# Substitutions in a minibinder against Veg

The surface of Veg that this binder covers consists mostly of β-strands and adjoining loops, with hydrophobic side chains lying among polar and charged ones. The target is the Veg protein of Eubacteriales, possibly a single domain of it, and the binder is a helical protein of 81 residues.

Target sequence: MIGQNGLASIKANIENHVGEKVTLKSNGGRKKIVVNNGVIEKTYPSIFVVRLDSDTQRTVTYSYSDVLTKSVQIVFGA

Starting binder: SIRAAQRRLEAFDKEIGKVLSYEGPSKNELKRLEREIRYLLELARKDPKVFSKRQVRDLRDYLNLVRDKIRKVEEEEAANQ

A model of the two together, with the target as the first chain:
């Protein structure tokens, strides 16, 4: 990338934290804020999967582009 | 061709990211994704050189993710009847 490639950096950072705890804060639409706590379980080219602490039978999928646009905010180590 | 298959997969990776990144994708959108995943897996079956083993594994995982979301949407529809 001739300029800064924020998407590639975000993807690499998340990939390096597979198996680690995270907190994800997202806009659920209609002015609703959704906060999920869990563990990054698996990554794919455009999305990653988080297994929820509150219900380990459930997973939530997030996109790297939503992290880039800050529609999803991620904090590692929570 | 291998290049054409790779471009189609790359476009799909972007599309699934958009569809699964927002709450409430429609069942029709999810079924469209499912059809595309099946098509891509068929390409891999017919010519094993078009996608890497990692890419085929990811496609199978995508299929499971999409089918699970379809089931949940159908469960929500039934609960609201």
């Amino acid at each position: 990338m001739i300029g800064q490639n924020g998407l590639a950096s975000i993807k690499a950072n998340i990939e390096n934290h597979v198996g680690e705890k995270v907190t994800l804060k997202s806009n659920g639409g209609r002015k609703k804020i959704v906060v999920n706590n869990g563990v990054i379980e698996k990554t794919y080219p455009s999305i990653f999967v988080v297994r929820l602490d509150s219900d380990t039978q459930r997973t939530v999928t997030y996109s790297y582009s939503d992290v880039l646009t800050k529609s999803v905010q991620i904090v590692f180590g929570a | 061709s291998i290049r054409a298959a790779q471009r189609r997969l790359e476009a799909f990776d972007k599309e699934i990211g958009k569809v699964l990144s927002y709450e409430g994708p429609s069942k029709n959108e999810l079924k469209r994704l499912e059809r595309e995943i099946r098509y891509l897996l068929e390409l891999a079956r017919k010519d094993p050189k078009v996608f890497s083993k990692r890419q085929v594994r990811d496609l199978r995982d995508y299929l499971n993710l999409v089918r699970d979301k379809i089931r949940k949407v159908e469960e929500e529809e039934a609960a609201n009847q």

All structures and binding outcomes here are computational predictions, plausible estimates rather than measured results.

Initially, binder helix 1 places Asp13 against target Pro45 and Ser46, and Leu20 against target Thr61. Helix 3 meets target Lys42, Tyr44, Ile47 and Val49. Below, target residues are always labelled as such, and all others belong to the binder. Each mutant is made from and compared with the reference, the best design up to that point.

## Leu20→Lys and Asp58→Glu

According to the model, Leu20→Lys with Asp58→Glu likely diminishes binding greatly. In the reference, Leu20 rests on target Thr61 and Asp58 on target Tyr44. The mutant cannot be placed reliably. Burying lysine's charge may be costly, but the longer glutamate could also contribute.

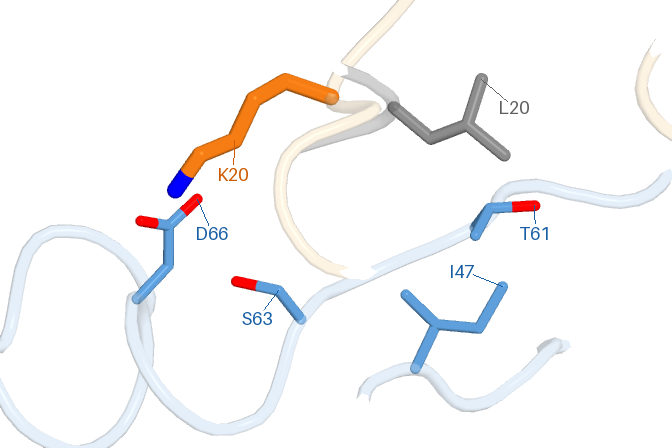
Leu20→Lys overlaid on the earlier pose near target Ile47, Thr61, Ser63 and Asp66, with the old side chain gray, the new one orange and target residues blue. Here and below, any dashes link polar atoms that lie close in one sampled model; only those that persist from model to model count as bonds in the text.

## Ile16→Phe and Asp61→Met

Relative to the reference, Ile16→Phe with Asp61→Met makes the predicted interaction far weaker. No dependable pose emerges. Ile16 only grazes target Ile47, whereas Asp61 forms a salt bridge with target Lys42 and both packs against and hydrogen-bonds to target Tyr44. Methionine cannot reproduce that polar chemistry, although phenylalanine's bulk may share the blame.

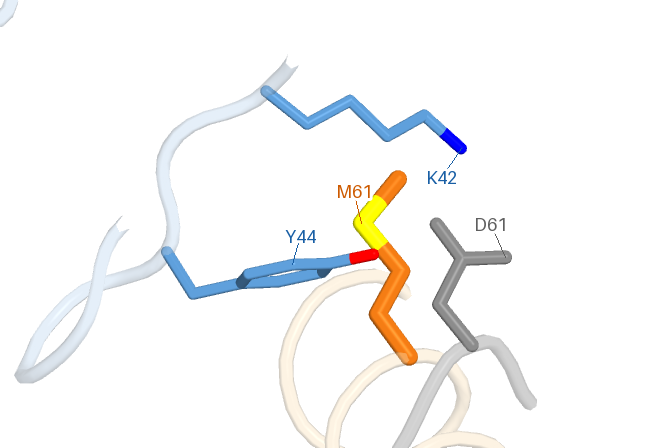
Asp61→Met beside target Lys42 and Tyr44.

## Gly17→Ala

The Gly17→Ala mutant's predicted grip is tighter than before. Glycine scarcely reaches target Ser46, Ile47 and Ser63, while alanine packs against target Ser46. The added methyl group probably fills a small gap, and alanine also favors the helical conformation. This mutant becomes the reference.

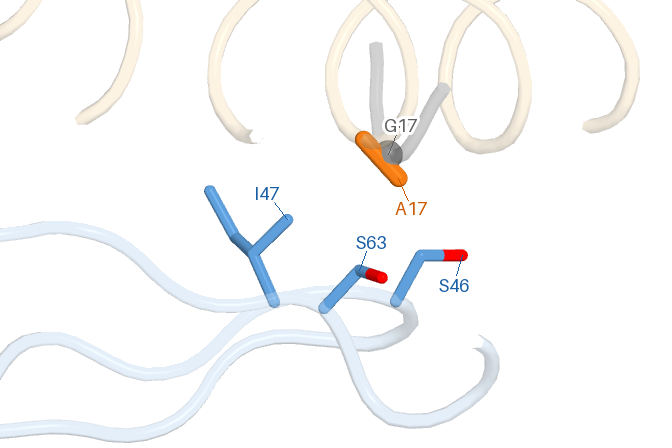
Gly17→Ala with target Ser46, Ile47 and Ser63.

## Lys69→Thr and Lys72→Leu

The model suggests that Lys69→Thr with Lys72→Leu sharply reduces binding. The mutant's position is uncertain. Lys69 merely brushes target Thr61 and Lys72 has no consistent partner in the reference, so the contacts do not explain the loss.

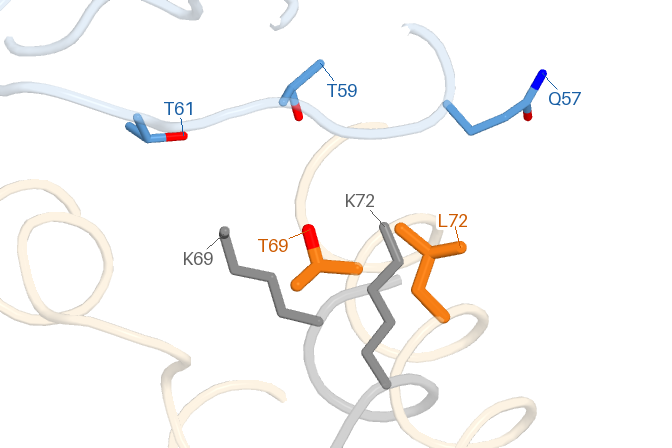
Lys72→Leu and Lys69→Thr near target Gln57, Thr59 and Thr61.

## Ala17→Thr and Tyr62→Met

Compared with the reference, Ala17→Thr with Tyr62→Met gives a much weaker predicted interaction. Ala17 sits against target Ser46 and Tyr62 against target Tyr44 and Ile47, but the mutant has no trustworthy pose. Branched threonine may crowd its site, or flexible methionine may be a poor replacement for a flat ring.

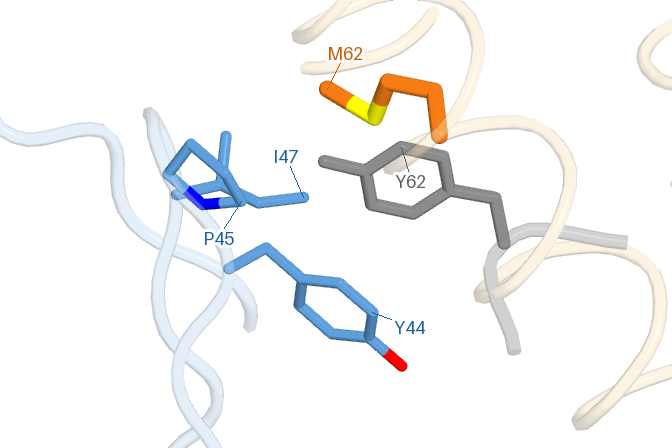
Tyr62→Met with target Tyr44, Pro45 and Ile47.

## Tyr62→Asp and Lys69→Asn

With Tyr62→Asp and Lys69→Asn, the modelled grip is far looser. Again no reliable complex results. Lys69 barely reaches the target, whereas aspartate at 62 would offer target Tyr44 and Ile47 a short, charged group in place of a ring. Both substitutions at 62 suggest that the ring matters, though neither is tested alone.

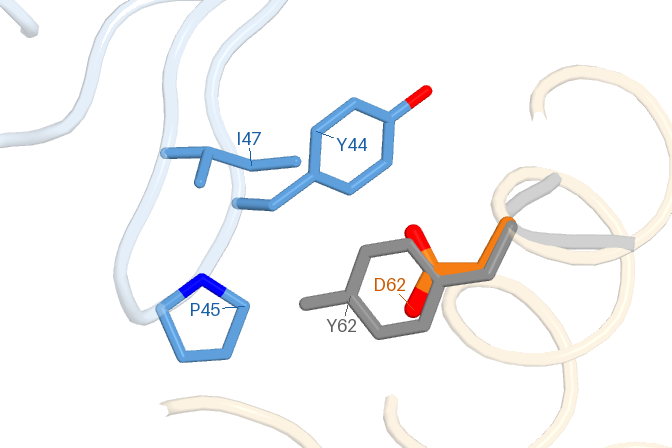
Tyr62→Asp overlaid on the earlier pose near target Tyr44, Pro45 and Ile47.

## Leu20→Arg and Glu23→Tyr

By the model's account, Leu20→Arg with Glu23→Tyr likely impairs binding severely. The mutant's placement is unresolved. Loop residue Glu23 has only glancing contact with target Arg30, so suspicion falls on replacing the leucine against target Thr61 with a charged residue.

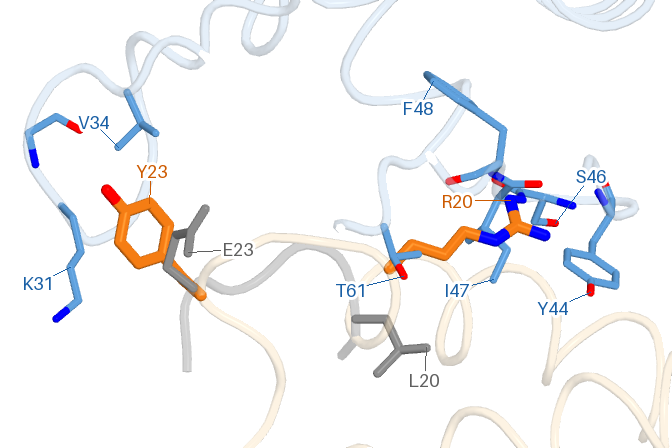
Glu23→Tyr and Leu20→Arg overlaid on the earlier pose, with target residues including Lys31, Lys32, Ile47 and Thr61.

## Ser21→Phe and Asp58→Phe

Against the reference, Ser21→Phe with Asp58→Phe is expected to weaken the interaction greatly. Ser21 lies just within reach of target Ser63 and Asp66, and Asp58 packs against target Tyr44. The model finds no convincing arrangement for the mutant, perhaps because one or both sites lack room for a ring.

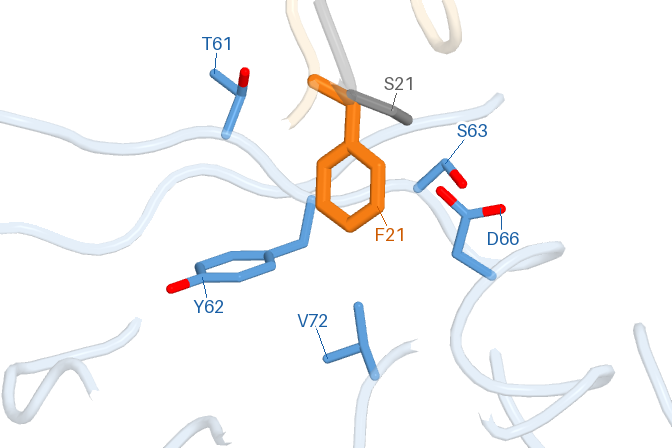
Ser21→Phe with target Thr61, Tyr62, Ser63, Asp66 and Val72.

## Lys14→Arg and Tyr22→Phe

The predicted grip of the Lys14→Arg, Tyr22→Phe mutant is about as tight as before. Arginine skims target Ser46 just as lysine does. Phe22 settles against target Ser26, Gly28 and Val72, where tyrosine has no lasting contact. New contacts evidently need not improve a design, and the reference is retained.

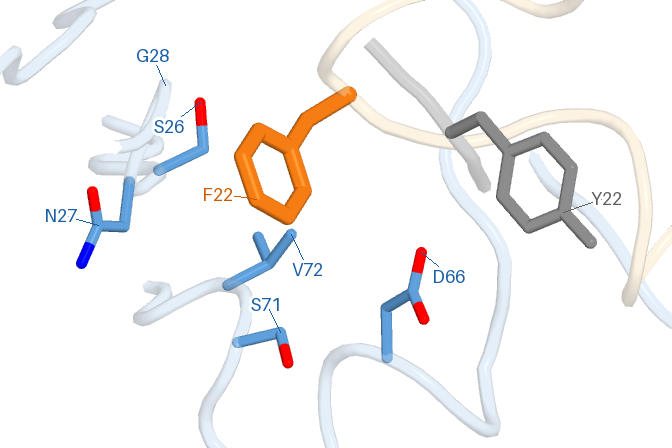
Tyr22→Phe, with the old binder overlaid on the new pose, near target Ser26, Gly28 and Val72.

## Asp13→Asn

The model indicates that Asp13→Asn likely diminishes binding. Asparagine keeps the backbone hydrogen bond to target Ser46 but loses the packing on target Pro45. Elsewhere, Asp61 loses its hydrogen bond to target Tyr44, and Asp58 leaves that residue. Asp58 and Tyr62 now touch target Pro45, and Leu20 touches target Ile47. Since aspartate and asparagine are similar in size, aspartate's charge probably helps to set the alignment.

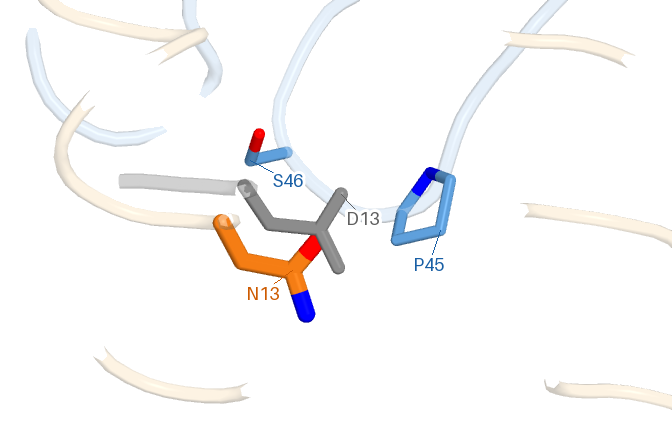
Asp13→Asn beside target Pro45 and Ser46.

## Asp13→Ala and Tyr22→Trp

Relative to the reference, Asp13→Ala with Tyr22→Trp makes the computed interaction much weaker. No pose is well supported. Alanine removes the carboxylate beside target Pro45 and Ser46, which fits the sensitivity seen with asparagine. However, bulky tryptophan at the previously unengaged position 22 could also interfere.

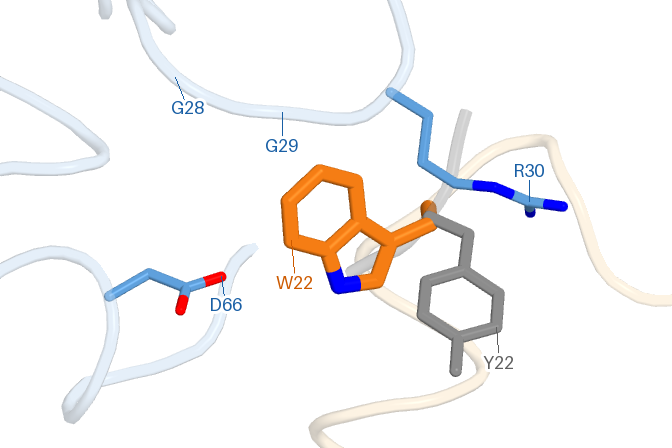
Tyr22→Trp overlaid on the earlier pose near target Gly28, Gly29, Arg30 and Asp66.

## Asp13→Asn and Leu40→Phe

The Asp13→Asn, Leu40→Phe mutant has a looser predicted grip than the reference. Position 40, in helix 2, makes no sustained target contact with either side chain. Asn13 again keeps its bond to target Ser46 and leaves target Pro45, and the same Asp58 and Asp61 contacts with target Tyr44 disappear. Asparagine is therefore the probable cause.

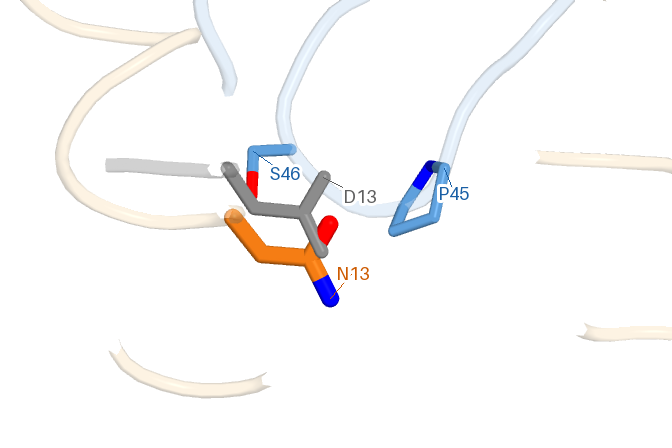
Asp13→Asn in the double mutant, with target Pro45 and Ser46.

## Asp61→Glu

Judging by the model, Asp61→Glu likely reduces binding. Glutamate still packs against target Tyr44 but loses both the hydrogen bond to it and the salt bridge to target Lys42. The binder shifts, separating Asp13 from target Pro45, Asp58 from target Tyr44 and Leu65 from target Val49. New contacts, including a hydrogen bond from Tyr62 to the backbone of target Ser46, do not compensate. The charge is unchanged, so side-chain length appears to matter.

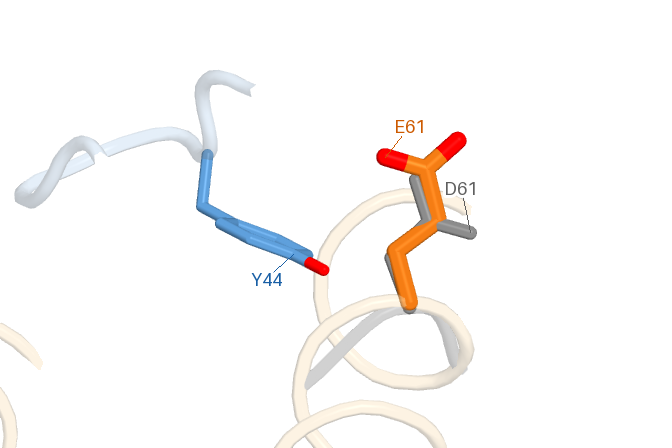
Asp61→Glu beside target Tyr44, with the old binder overlaid on the new pose.

## Leu20→Arg

Compared with the reference, Leu20→Arg alone makes the predicted interaction far weaker. Leucine's packing on target Thr61 gives way to a complex that cannot be placed with confidence. This substitution suffices to explain the earlier loss with Glu23→Tyr and, like the lysine mutant, suggests that a long, positive side chain suits this site poorly.

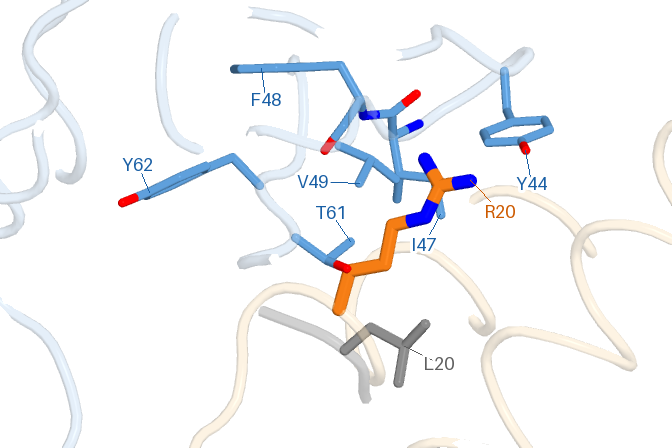
Leu20→Arg overlaid on the earlier pose, with target residues including Ile47, Val49, Thr61 and Tyr62.

## Arg57→Glu and Lys72→Arg

With Arg57→Glu and Lys72→Arg, the modelled grip is tighter. Neither original residue has a persistent target contact in the reference, nor does Glu57 in the mutant. Arg72 approaches target Arg58, a like charge, so the contacts offer no clear explanation. Glutamate may ease repulsion from target Lys42, which lies near Arg57 in the starting design, but the two effects cannot be separated. Both substitutions enter the reference.

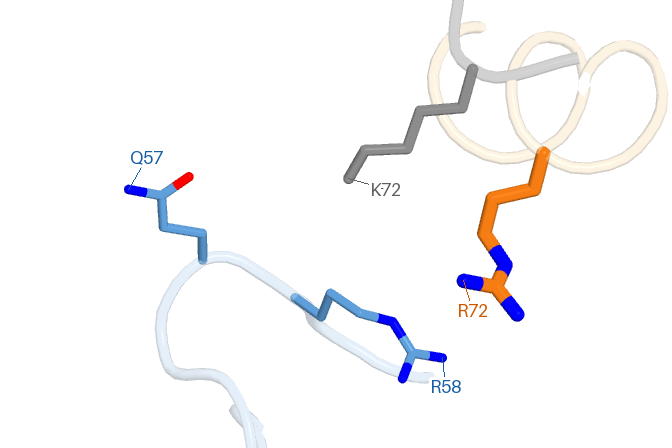
Lys72→Arg near target Gln57 and Arg58.

## Pro25→Ala and Lys46→Arg

According to the model, Pro25→Ala with Lys46→Arg likely enhances binding. Neither position, in the loop or in helix 2, engages the target before or after. Ser21, however, now packs against target Tyr62. The effect may be indirect, perhaps through a more accommodating loop, though neither substitution can be credited alone. Both are carried forward.

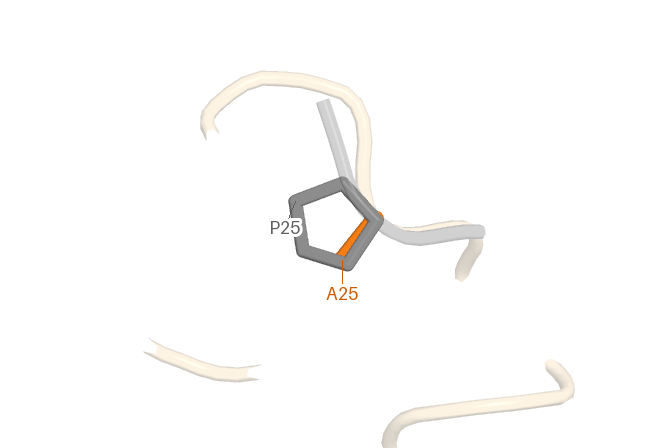
Pro25→Ala, with no target residue close enough to be drawn.

## Leu41→Ile and Val66→Thr

Relative to the reference, Leu41→Ile with Val66→Thr leaves the predicted interaction neither appreciably stronger nor weaker. Both positions remain without stable target contacts. Ser21 loses a hydrogen bond to target Asp66, apparently at little cost, and the reference stands.

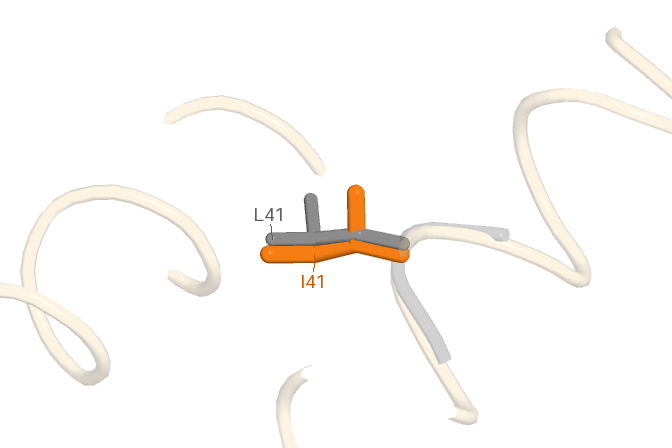
Leu41→Ile, with no target residue close enough to be drawn.

## The resulting design

The best design carries Gly17→Ala, Pro25→Ala, Lys46→Arg, Arg57→Glu and Lys72→Arg. It is predicted to bind far better than the starting design, and its interface is modelled with confidence.

Final binder: SIRAAQRRLEAFDKEIAKVLSYEGASKNELKRLEREIRYLLELARRDPKVFSKRQVEDLRDYLNLVRDKIRRVEEEEAANQ

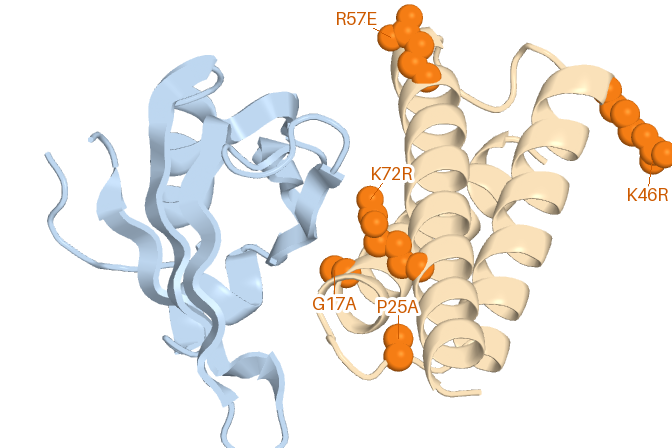
The final complex, with the target pale blue, the binder pale orange and side chains that differ from the start as orange spheres.

## What the predictions favor

On helix 1, the predictions favor aspartate at 13 beside target Pro45, a small alanine at 17 against target Ser46 and hydrophobic leucine at 20 against target Thr61. On helix 3, they favor aspartate at 61, whose length suits both target Lys42 and Tyr44. These preferences rest on single substitutions.

Less directly supported are tyrosine at 62 against target Tyr44 and Ile47, aspartate at 58 against target Tyr44, leucine at 65 against target Val49 and serine at 21 beside target Tyr62 and Asp66. Glu57 with Arg72, which packs against target Arg58 in the final model, is favored as a pair, as is Ala25 with Arg46.

The predictions argue against positive charge at 20, neutralizing Asp13 and lengthening Asp61. More tentatively, they discourage removing the ring at 62 or introducing bulky rings at 21 and 58.